Replacements in an antibody Fv designed against the SATB2 CMP domain

The target was the CMP domain of the human DNA-binding protein SATB2. The site spanned loops and short helical stretches, with hydrophobic side chains alongside several aspartates and an arginine.

Target sequence: GLMIPVFCVVEQLDGSLEYDNREEHAEFVLVRKDVLFSQLVETALLALGYSHSSAAQAQGIIKLGRWNPLPLSYVTDAPDATVADMLQDVYHVVTLKIQLQS

Starting Fv: VH: EVQLVESGGGLVQPGGSLRLSCAASGFTISKLSMNWVRQAPGKGLEWVGEIRNRLKSYTTHYAESVKGRFTISRDDSKNSLYLQMNSLKTEDTAVYYCARLASKNFSDLLSAGMDHPWGQGTTVTVSS VL: DIVMTQTPLSLSVTPGQPASISCKSSQSVMNKFGIEALNWVLQKPGQSPQRLIYEASYRDSGVPDRFSGSGSGTDFTLKISRVEAEDVGVYYCMQSKSLVTFGQGTKLEIK

Backbone model:
């Protein structure tokens, strides 16, 4: 189809509590294949119902299978890379960890 | 059948030029880093250079011994890899292989255990 | 450049006996993904090279289980538990963490 399911785990929601604030929101998000990879985090958060300001400020870490998690900037140099370019062959073992800013 | 086939080798004089080709079949190279490796008569394997995929901007890297003289290119639509060799020296005499060698790109890490083929090689002789 | 140093450069082994080849790198070959980017390649007489071991310890499909790789960081070993006549050839270690470099090769012969 036109979409790729991305498993998203959103952490550290607004709550300004002690370390044990466990606001993790884990959900598959359908993302259009032609979305730019650089826009993945913002796109996913908007689809999950977060505000535009929260979505614009969040940072993402991508984890592939058993390998080390990496910042999204580590995995491509191409500004025109799409979600399909990066994830089409690996989405079933990818977790996108999204850290919201306060 | 996963296969790499080199062609274009031959006899050339010092200072001359030669262009090698490598055709892949049975698998697609567009998401892979591809390499040239050479072996001088009676010697070990020597890495010549690599070309990364589109998502790494087709970046190339070369061994110091060939830098400035050799250029690697690829045509993903033809599933092919090329080596342009200029200012050839007698030391460049070798069998030249194209090869995948390793899974270096994020999008192909899951295929690390799949075939990493080498071609049969093409012979370049640089002699007066 | 990461320099790969193999020892020994030549081995002569009685059939059925074990063989061991050492490969040392001048710096760590662990890449950003946490993978030991260390391969073992065999070139049999008159043939193109073929990969035997990837990620330091994983055998390629079709490679007999008498071959095993181990090691981490800068020290790696290829072992053959019982050498057979078909194992003759030159063995190379190869790193792919930073560019690609090969060891000098270890020639394995049968006594």
């Amino acid at each position: 189809g036109l979409m790729i399911p991305v498993f998203c785990v959103v952490e550290q929601l607004d709550g300004s509590l002690e370390y044990d604030n466990r606001e993790e929101h884990a959900e598959f998000v359908l993302v259009r294949k032609d979305v730019l990879f650089s826009q993945l985090v913002e796109t996913a958060l908007l689809a999950l119902g977060y505000s535009h300001s929260s979505a614009a400020q969040a940072q993402g870490i991508i984890k592939l299978g058993r390998w080390n998690p990496l910042p999204l900037s580590y995995v491509t140099d191409a500004p025109d890379a799409t979600v399909a370019d990066m994830l089409q062959d690996v989405y079933h073992v990818v977790t996108l960890k999204i850290q919201l800013q306060s | 059948e996963v296969q790499l086939v080199e062609s274009g080798g031959g006899l050339v004089q010092p200072g001359g030029s030669l262009r090698l080709s490598c055709a892949a079949s049975g698998f697609t190279i567009s998401k892979l880093s591809m390499n040239w490796v050479r072996q001088a008569p009676g010697k070990g394997l020597e890495w010549v250079g690599e070309i990364r995929n589109r998502l790494k901007s087709y970046t190339t890297h070369y061994a110091e011994s060939v830098k400035g003289r050799f250029t690697i290119s690829r045509d993903d639509s033809k599933n092919s890899l090329y080596l342009q060799m200029n200012s050839l020296k007698t030391e460049d005499t070798a069998v030249y292989y194209c090869a995948r060698l390793a899974s270096k790109n994020f999008s192909d890490l899951l295929s690390a255990g799949m075939d990493h083929p080498w071609g049969q090689g093409t012979t370049v002789t640089v002699s007066s | 450049d990461i320099v790969m140093t193999q020892t020994p450069l030549s081995l002569s082994v009685t059939p059925g006996q074990p063989a061991s080849i050492s490969c040392k790198s001048s710096q760590s070959v662990m890449n950003k993904f946490g993978i030991e980017a260390l391969n073992w390649v065999l070139q049999k007489p008159g043939q193109s090279p073929q990969r035997l071991i990837y990620e330091a310890s994983y055998r390629d499909s079709g490679v007999p289980d008498r071959f095993s790789g181990s090691g981490s960081g800068t020290d790696f070993t290829l072992k053959i538990s019982r050498v057979e006549a078909e194992d003759v050839g030159v063995y190379y270690c190869m790193q792919s963490k930073s560019l690609v470099t090969f060891g000098q090769g270890t020639k394995l012969e049968i006594k």

All structures were predicted, and every binding outcome was computed from them rather than measured. Numbering is sequential along each chain. Binder residues are marked heavy or light, and all others belong to the target. Each step began from the best design so far, called the parent.

In the starting model, heavy Phe106, Leu109 and Leu110 of CDR-H3 covered a hydrophobic patch that included Leu64, Trp67 and Met86. Light Lys32, Phe33 and Ile35 of CDR-L1 gathered around Trp67 and Asn68. Salt bridges joined heavy Lys31 to Asp89, heavy Arg54 to Asp80 and Asp85, heavy Lys56 to Asp77, and light Glu55 to Arg66.

1. For the light Ile35Leu variant, predicted binding strength was about unchanged. This CDR-L1 position rested against Trp67 with either isomer, suggesting that the exact branching mattered little. Light Tyr58 gained packing against Arg66, while heavy Phe106 lost Met86. The parent was kept.

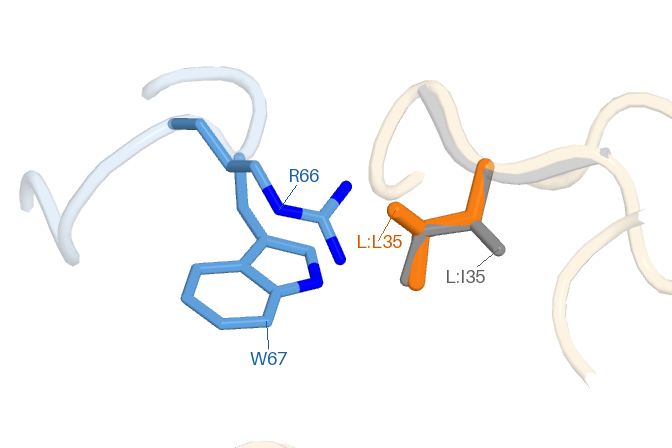
Light Ile35Leu near target Arg66 and Trp67, with the old side chain in gray, the new one in orange and target residues in blue. In every panel, a dashed line is a polar contact in that particular model; some don't hold up in repeat predictions, and the text doesn't count them.

2. The heavy Ser107Phe + light Phe33Tyr variant, set against the parent, was probably a weaker binder in the prediction and was dropped. In CDR-H3, heavy Phe107 packed against Met86, which serine had only grazed. Light Tyr33 kept its predecessor's contacts and added a hydrogen bond to the Tyr74 backbone. However, heavy Leu55 lost its backbone hydrogen bonds with Thr76 and Asp77, which may have offset these gains.

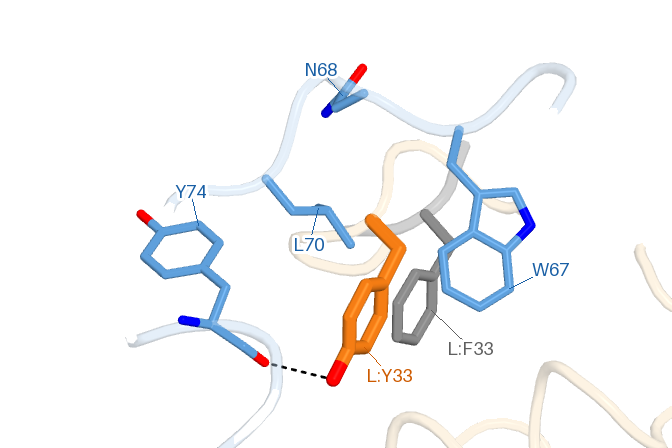
Light Phe33Tyr with target Trp67, Asn68, Leu70 and Tyr74.

3. Light Phe33Lys was annotated as probably neutral for predicted binding, and the parent stayed. Lysine gave up Leu70 but still lay against Trp67 and kept the main-chain hydrogen bond with Asn68, so a ring appeared dispensable here. The salt bridge from heavy Lys56 to Asp77 also disappeared without a net cost.

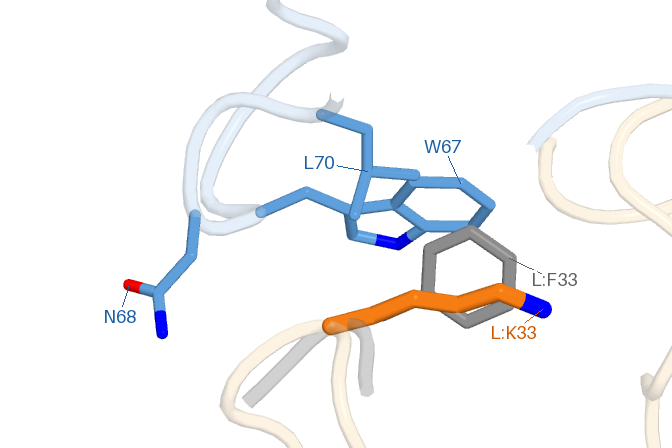
Light Phe33Lys with target Trp67, Asn68 and Leu70.

4. With heavy Lys56Ile, computed affinity was lower than the parent's, and the replacement was discarded. This CDR-H2 position traded its salt bridge with Asp77 for glancing contact with Val75 and Asp77. Backbone hydrogen bonds from heavy Leu55 to Asp77 and light Lys32 to Asn68 also went. Since step 3 had tolerated losing the bridge, a poor fit of the branched, nonpolar side chain seemed the likelier cause.

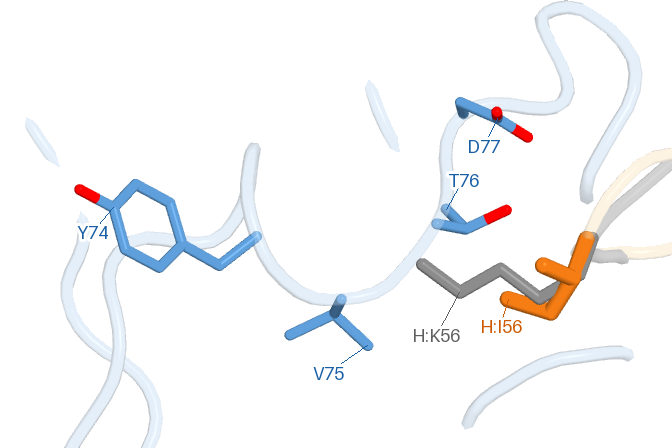
Heavy Lys56Ile with target Tyr74, Val75, Thr76 and Asp77.

5. When heavy Phe106Trp + light Phe33Val was applied, binding was expected to remain much the same. Heavy Trp106 retained Ile62, Leu64, Val75 and Met86 and also reached Leu70, while heavy Leu110 lost Val90 and Val93. Light Val33 preserved the contacts of phenylalanine. Hydrophobic packing seemed merely redistributed, and the parent was retained.

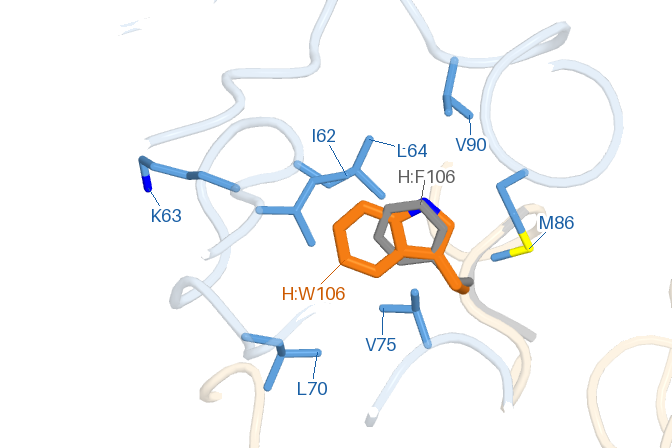
Heavy Phe106Trp among target Ile62, Leu64, Leu70, Val75 and Met86.

6. For the heavy Arg54Leu variant, predicted binding strength shrank sharply, and it was rejected. The CDR-H2 arginine had bridged Asp80 and Asp85, whereas with leucine no reliable binding arrangement emerged. A hydrophobic group may have been poorly tolerated beside these carboxylates, although the uncertain model could not show this.

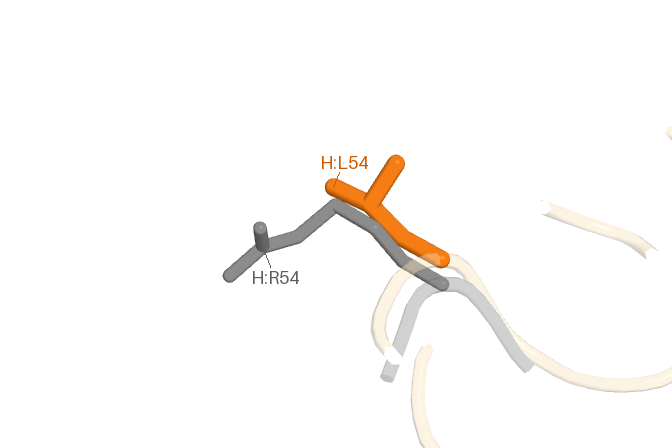
Heavy Arg54Leu, with the old binder overlaid on the new pose and no target residue near enough to draw.

7. The heavy Ser107Phe variant was modelled as probably a weaker binder than the parent and was set aside. As in step 2, the ring settled against Met86, and heavy Leu55 gained Ala78 while losing its hydrogen bonds to Thr76 and Asp77 and its packing against Asp85. This CDR-H3 replacement was therefore enough to rearrange the CDR-H2 contacts.

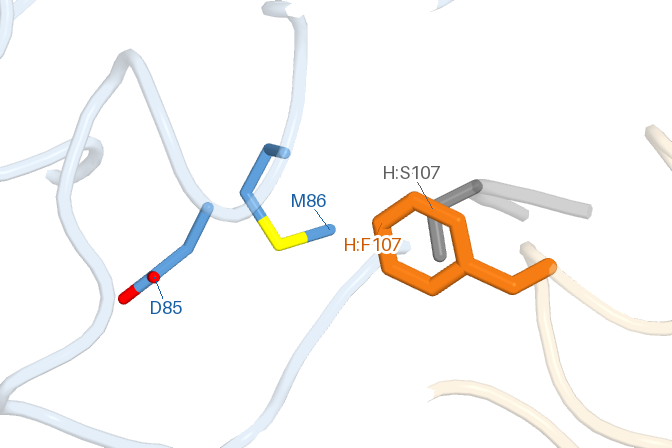
Heavy Ser107Phe with target Asp85 and Met86.

8. Heavy Lys56Ser + heavy Ser107Phe + light Met30Leu + light Phe33Tyr was predicted to give a better binder and became the parent. Heavy Phe107 again met Met86, and light Tyr33 bonded to the Tyr74 backbone. Heavy Ser56 gave up the Asp77 salt bridge, and light position 30 had no stable target contact before or after. Those last two replacements were all that distinguished this design from step 2, but their effects were not separated, and the contacts did not explain the reversal.

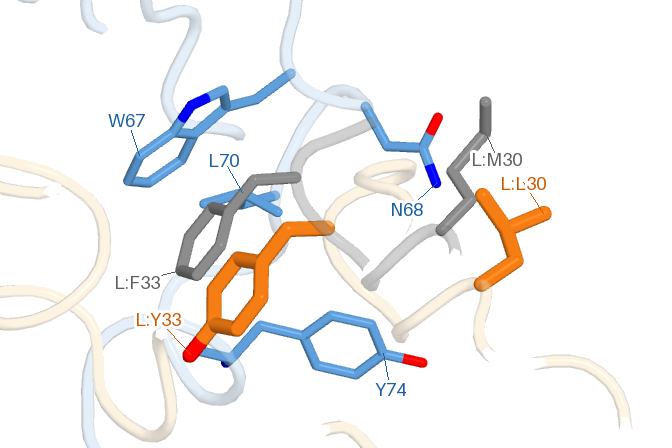
Light Phe33Tyr and light Met30Leu with target Trp67, Asn68, Leu70 and Tyr74.

9. With heavy Leu109Met, computed affinity was higher than the parent's, and the replacement was carried forward. Both side chains packed against Trp67, while the hydrogen bond to the Tyr74 backbone passed from light Tyr33 to light Lys32. Methionine is flexible and its polarizable sulfur pairs well with aromatic rings, so it may have fitted the indole more closely.

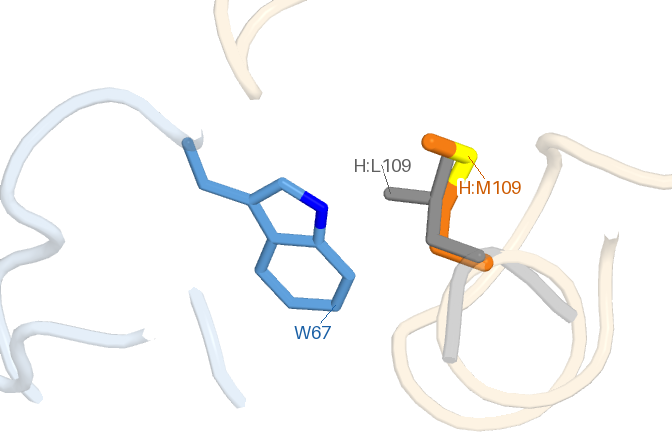
Heavy Leu109Met with target Trp67.

10. When heavy Asn53Tyr + heavy Lys104Asp was applied, binding was expected to strengthen slightly, and both joined the parent. Neither position, in CDR-H2 and CDR-H3 respectively, engaged the target consistently before or after. Heavy Leu55 regained its bond to Thr76 and packing against Asp85 and Met86, although heavy Phe106 lost Leu64 and light Lys32 lost its bond to Tyr74. The benefit was presumably indirect and could not be assigned to either replacement.

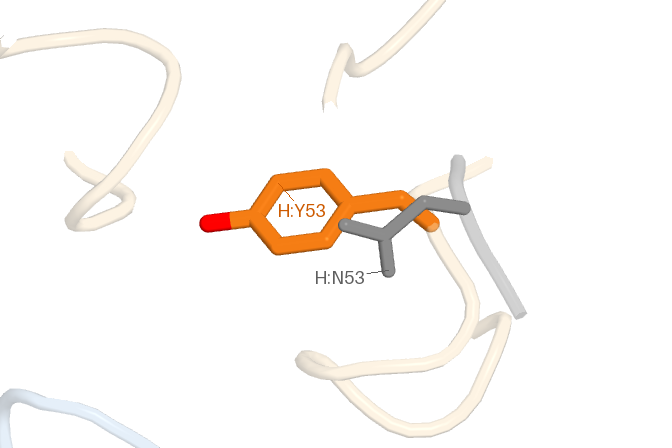
Heavy Asn53Tyr, with no target residue close enough to show.

11. For the heavy Ser111Ala variant, predicted binding strength held about level. Neither side chain at this CDR-H3 position made lasting contact with the target, and removing the hydroxyl altered no other contact. The parent stood.

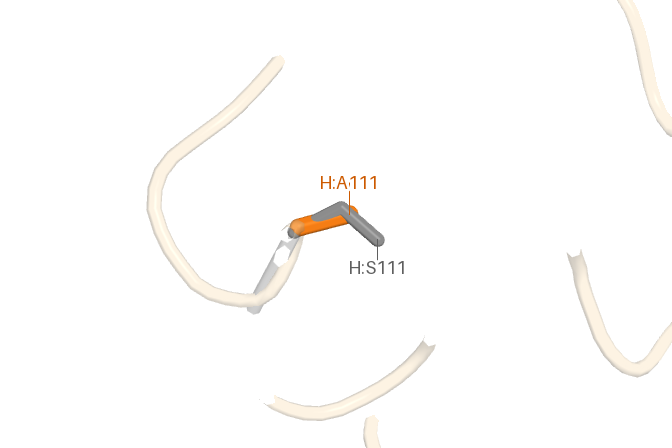
Heavy Ser111Ala, with no target residue in drawing range.

12. The heavy Phe107Asn + light Tyr33Phe variant, set against the parent, was predicted to be a slightly weaker binder and was not kept. Heavy Asn107 only brushed Met86, whereas light Phe33 retained the contacts of tyrosine. The links from heavy Lys31 to Asp89 and heavy Ser57 to Asp77 were lost too. These losses and the thinner cover on Met86 plausibly contributed.

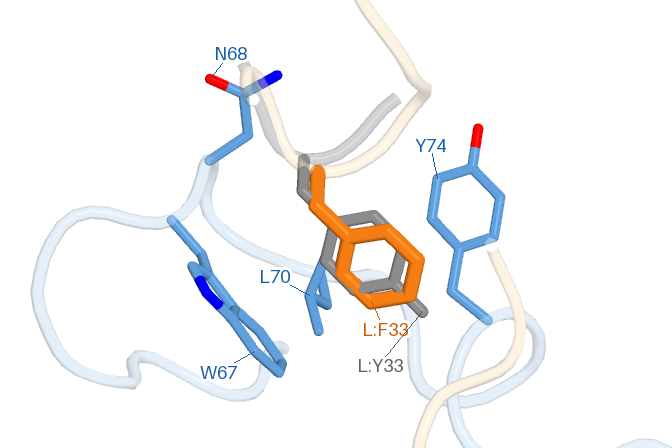
Light Tyr33Phe with target Trp67, Asn68, Leu70 and Tyr74.

13. Heavy Ala102Leu was probably a neutral change for computed binding. Like alanine, the larger CDR-H3 side chain found no regular partner on the target, so its extra hydrophobic surface apparently went unused. The parent was unchanged.

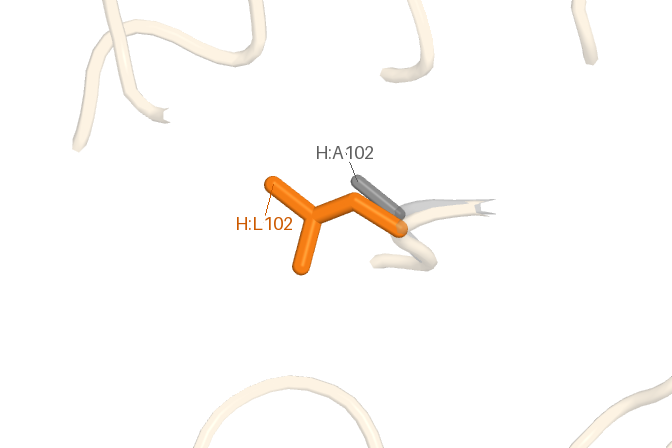
Heavy Ala102Leu, with no target residue near enough to appear.

14. With heavy Met109Leu + heavy Met114Asp + light Tyr33Phe + light Ile35Lys, predicted affinity was far lower than the parent's, and the set was discarded. Light Ile35 had packed against Arg66 and Trp67, but lysine put a positive charge beside the arginine. Heavy Leu109 scarcely reached Trp67, and heavy Phe106 lost Trp67 and Leu70, though light Phe33 held its contacts. Repulsion and looser packing were plausible causes. Heavy Asp114 made no stable target contact but could also have disturbed CDR-H3.

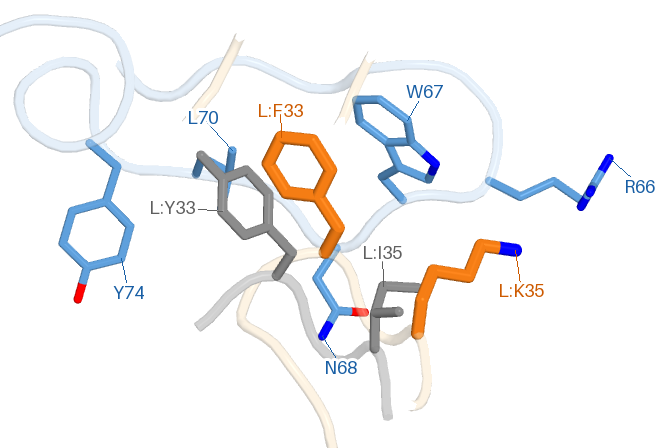
Light Tyr33Phe and light Ile35Lys with target Arg66, Trp67, Asn68 and Leu70.

15. When heavy Arg54Asn + heavy Ser57Asn was applied, binding was expected to persist about unchanged, so the parent remained. Heavy Asn57 hydrogen-bonded to Asp77 as serine had, while heavy Asn54 lost the salt bridges to Asp80 and Asp85. Those bridges were apparently dispensable in this setting. The failure in step 6 may thus have reflected the nonpolar leucine, or an earlier parent that relied more on the arginine.

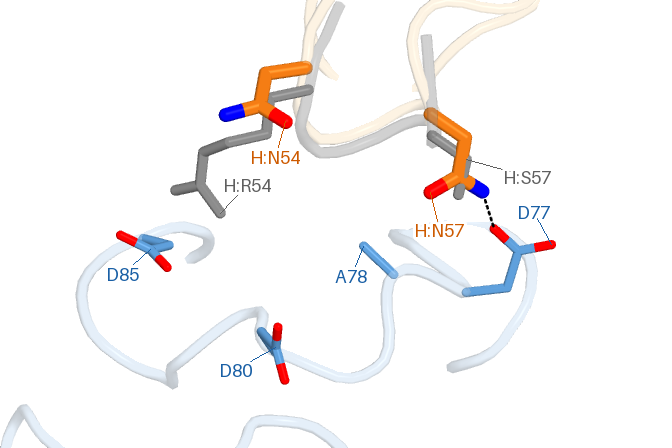
Heavy Ser57Asn and heavy Arg54Asn with target Asp77, Ala78, Asp80 and Asp85.

16. For the heavy Ser57Met + heavy Phe106Ile + heavy Phe107Asn + heavy Met109Arg variant, modelled binding strength fell steeply, and none was adopted. Heavy Met57 exchanged the Asp77 hydrogen bond for packing. Heavy Ile106 met Ile62 and Leu64 but left Trp67, Leu70 and Met86, and heavy Asn107 traded packing for bonds to the Asp85 and Met86 backbone. Heavy Arg109 still touched Trp67 but brought its charge near Arg66. Lost aromatic cover and repulsion may both have mattered.

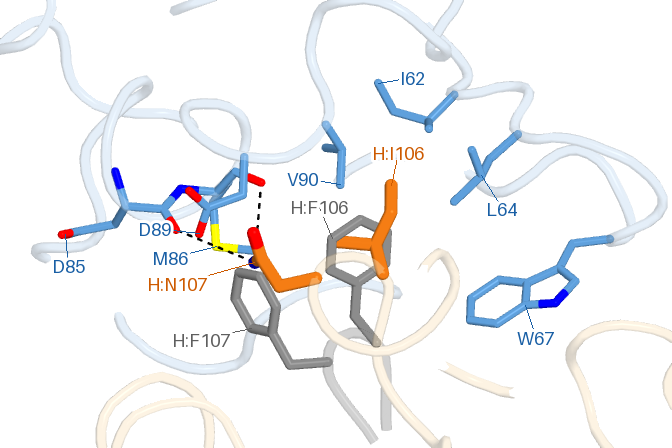
Heavy Phe106Ile and heavy Phe107Asn with target Ile62, Leu64, Trp67, Asp85 and Met86.

17. The heavy Arg54Lys + heavy Leu55His + light Asn31Ser + light Tyr33Lys variant was predicted to be a weaker binder than the parent and was dropped. Heavy Lys54 kept the charge but not the salt bridges, and light Ser31 lost a faint contact with Asn68. Heavy His55 and light Lys33 preserved the old contacts, the histidine adding a hydrogen bond to Asp85, while heavy Phe106 lost Leu70. Given step 15, the missing bridges alone were an unconvincing explanation.

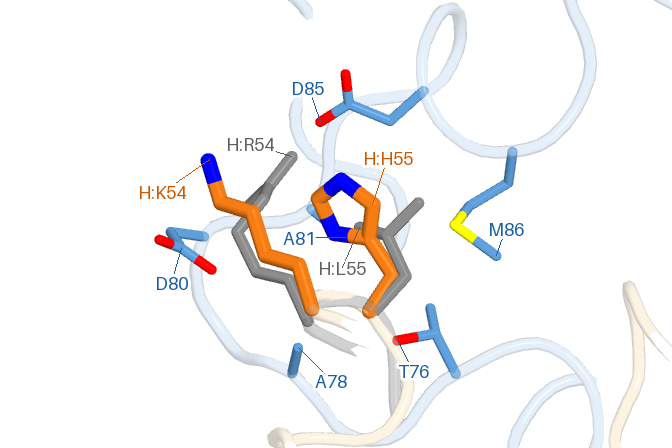
Heavy Leu55His and heavy Arg54Lys with target Thr76, Asp80, Ala81, Asp85 and Met86.

18. Heavy Ser56Asn + heavy Gly113Ser + light Tyr33Phe + light Ile35Lys was computed to give a slightly worse binder and was not retained. The first three replacements left their own contacts as they were. Light Lys35 kept Trp67 but no longer packed against Arg66, which also lost its salt bridge with light Glu55 and hydrogen bond with light Tyr58. As in step 14, lysine seemed an awkward neighbour for Arg66, though it was not tested alone.

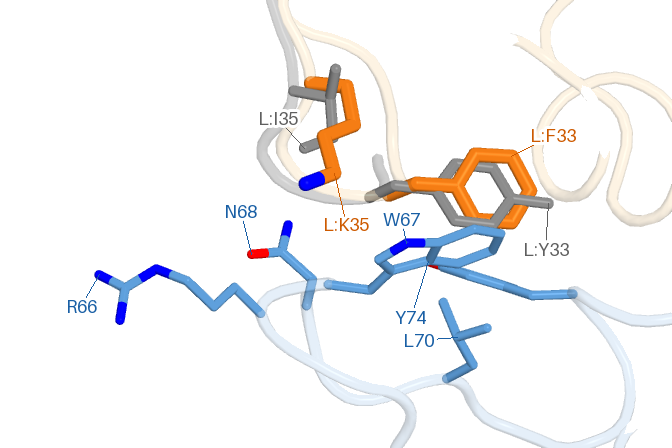
Light Tyr33Phe and light Ile35Lys near target Arg66, Trp67, Leu70 and Tyr74.

19. With heavy Ser56Asp + heavy Met109Leu + light Tyr33Phe + light Ile35Val, predicted affinity was similar to that of the parent, which was kept. Heavy Asp56 sat near the like-charged Asp77, heavy Ser57 lost its bond to that residue, and light Val35 only skimmed Trp67. Heavy Leu109 and light Phe33 maintained their packing. The contacts did not explain why these changes, including the reversal of step 9, cost so little.

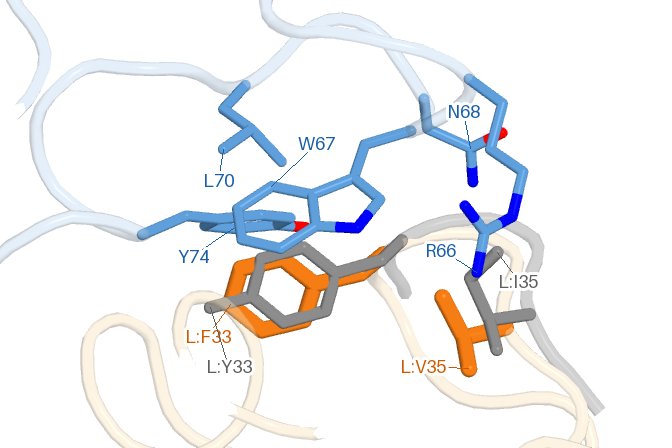
Light Tyr33Phe and light Ile35Val with target Arg66, Trp67, Asn68 and Leu70.

The best design was the parent established in step 10. It carried heavy Asn53Tyr + Lys56Ser + Lys104Asp + Ser107Phe + Leu109Met and light Met30Leu + Phe33Tyr. Its interface was modelled with confidence, and its predicted binding was far better than that of the starting Fv.

Final Fv: VH: EVQLVESGGGLVQPGGSLRLSCAASGFTISKLSMNWVRQAPGKGLEWVGEIRYRLSSYTTHYAESVKGRFTISRDDSKNSLYLQMNSLKTEDTAVYYCARLASDNFFDMLSAGMDHPWGQGTTVTVSS VL: DIVMTQTPLSLSVTPGQPASISCKSSQSVLNKYGIEALNWVLQKPGQSPQRLIYEASYRDSGVPDRFSGSGSGTDFTLKISRVEAEDVGVYYCMQSKSLVTFGQGTKLEIK

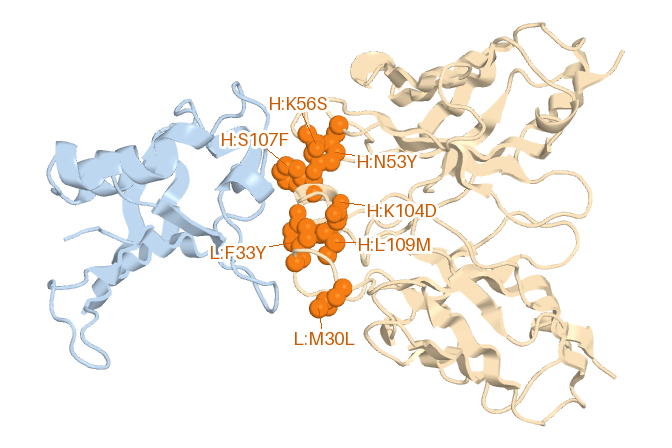
The whole final complex, with the target in pale blue, the binder in pale orange and side chains that differ from the start as orange spheres.

Overall, the predictions favored hydrophobic cover over Trp67 and Met86. CDR-H3 supplied it through an aromatic ring at heavy 106, methionine at heavy 109 and leucine at heavy 110. Phenylalanine at heavy 107 belonged to a favored combination but was probably detrimental alone. Light 35 suited isoleucine or leucine, while light 33 kept its Trp67 packing and backbone bond to Asn68 with varied side chains.

Around that patch, the favored design paired Arg66 with light Glu55 and Tyr58, Asp89 with heavy Lys31, and Asp77 with a small hydrogen-bond donor at heavy 57. Heavy Leu55 added packing and a backbone bond to Thr76. Heavy 54 suited arginine facing Asp80 and Asp85, although asparagine was tolerated in one combination. The predictions disfavored leucine at heavy 54 and isoleucine at heavy 56, along with combinations that stripped the rings from heavy 106 and 107 or placed positive charge near Arg66 at light 35 or heavy 109.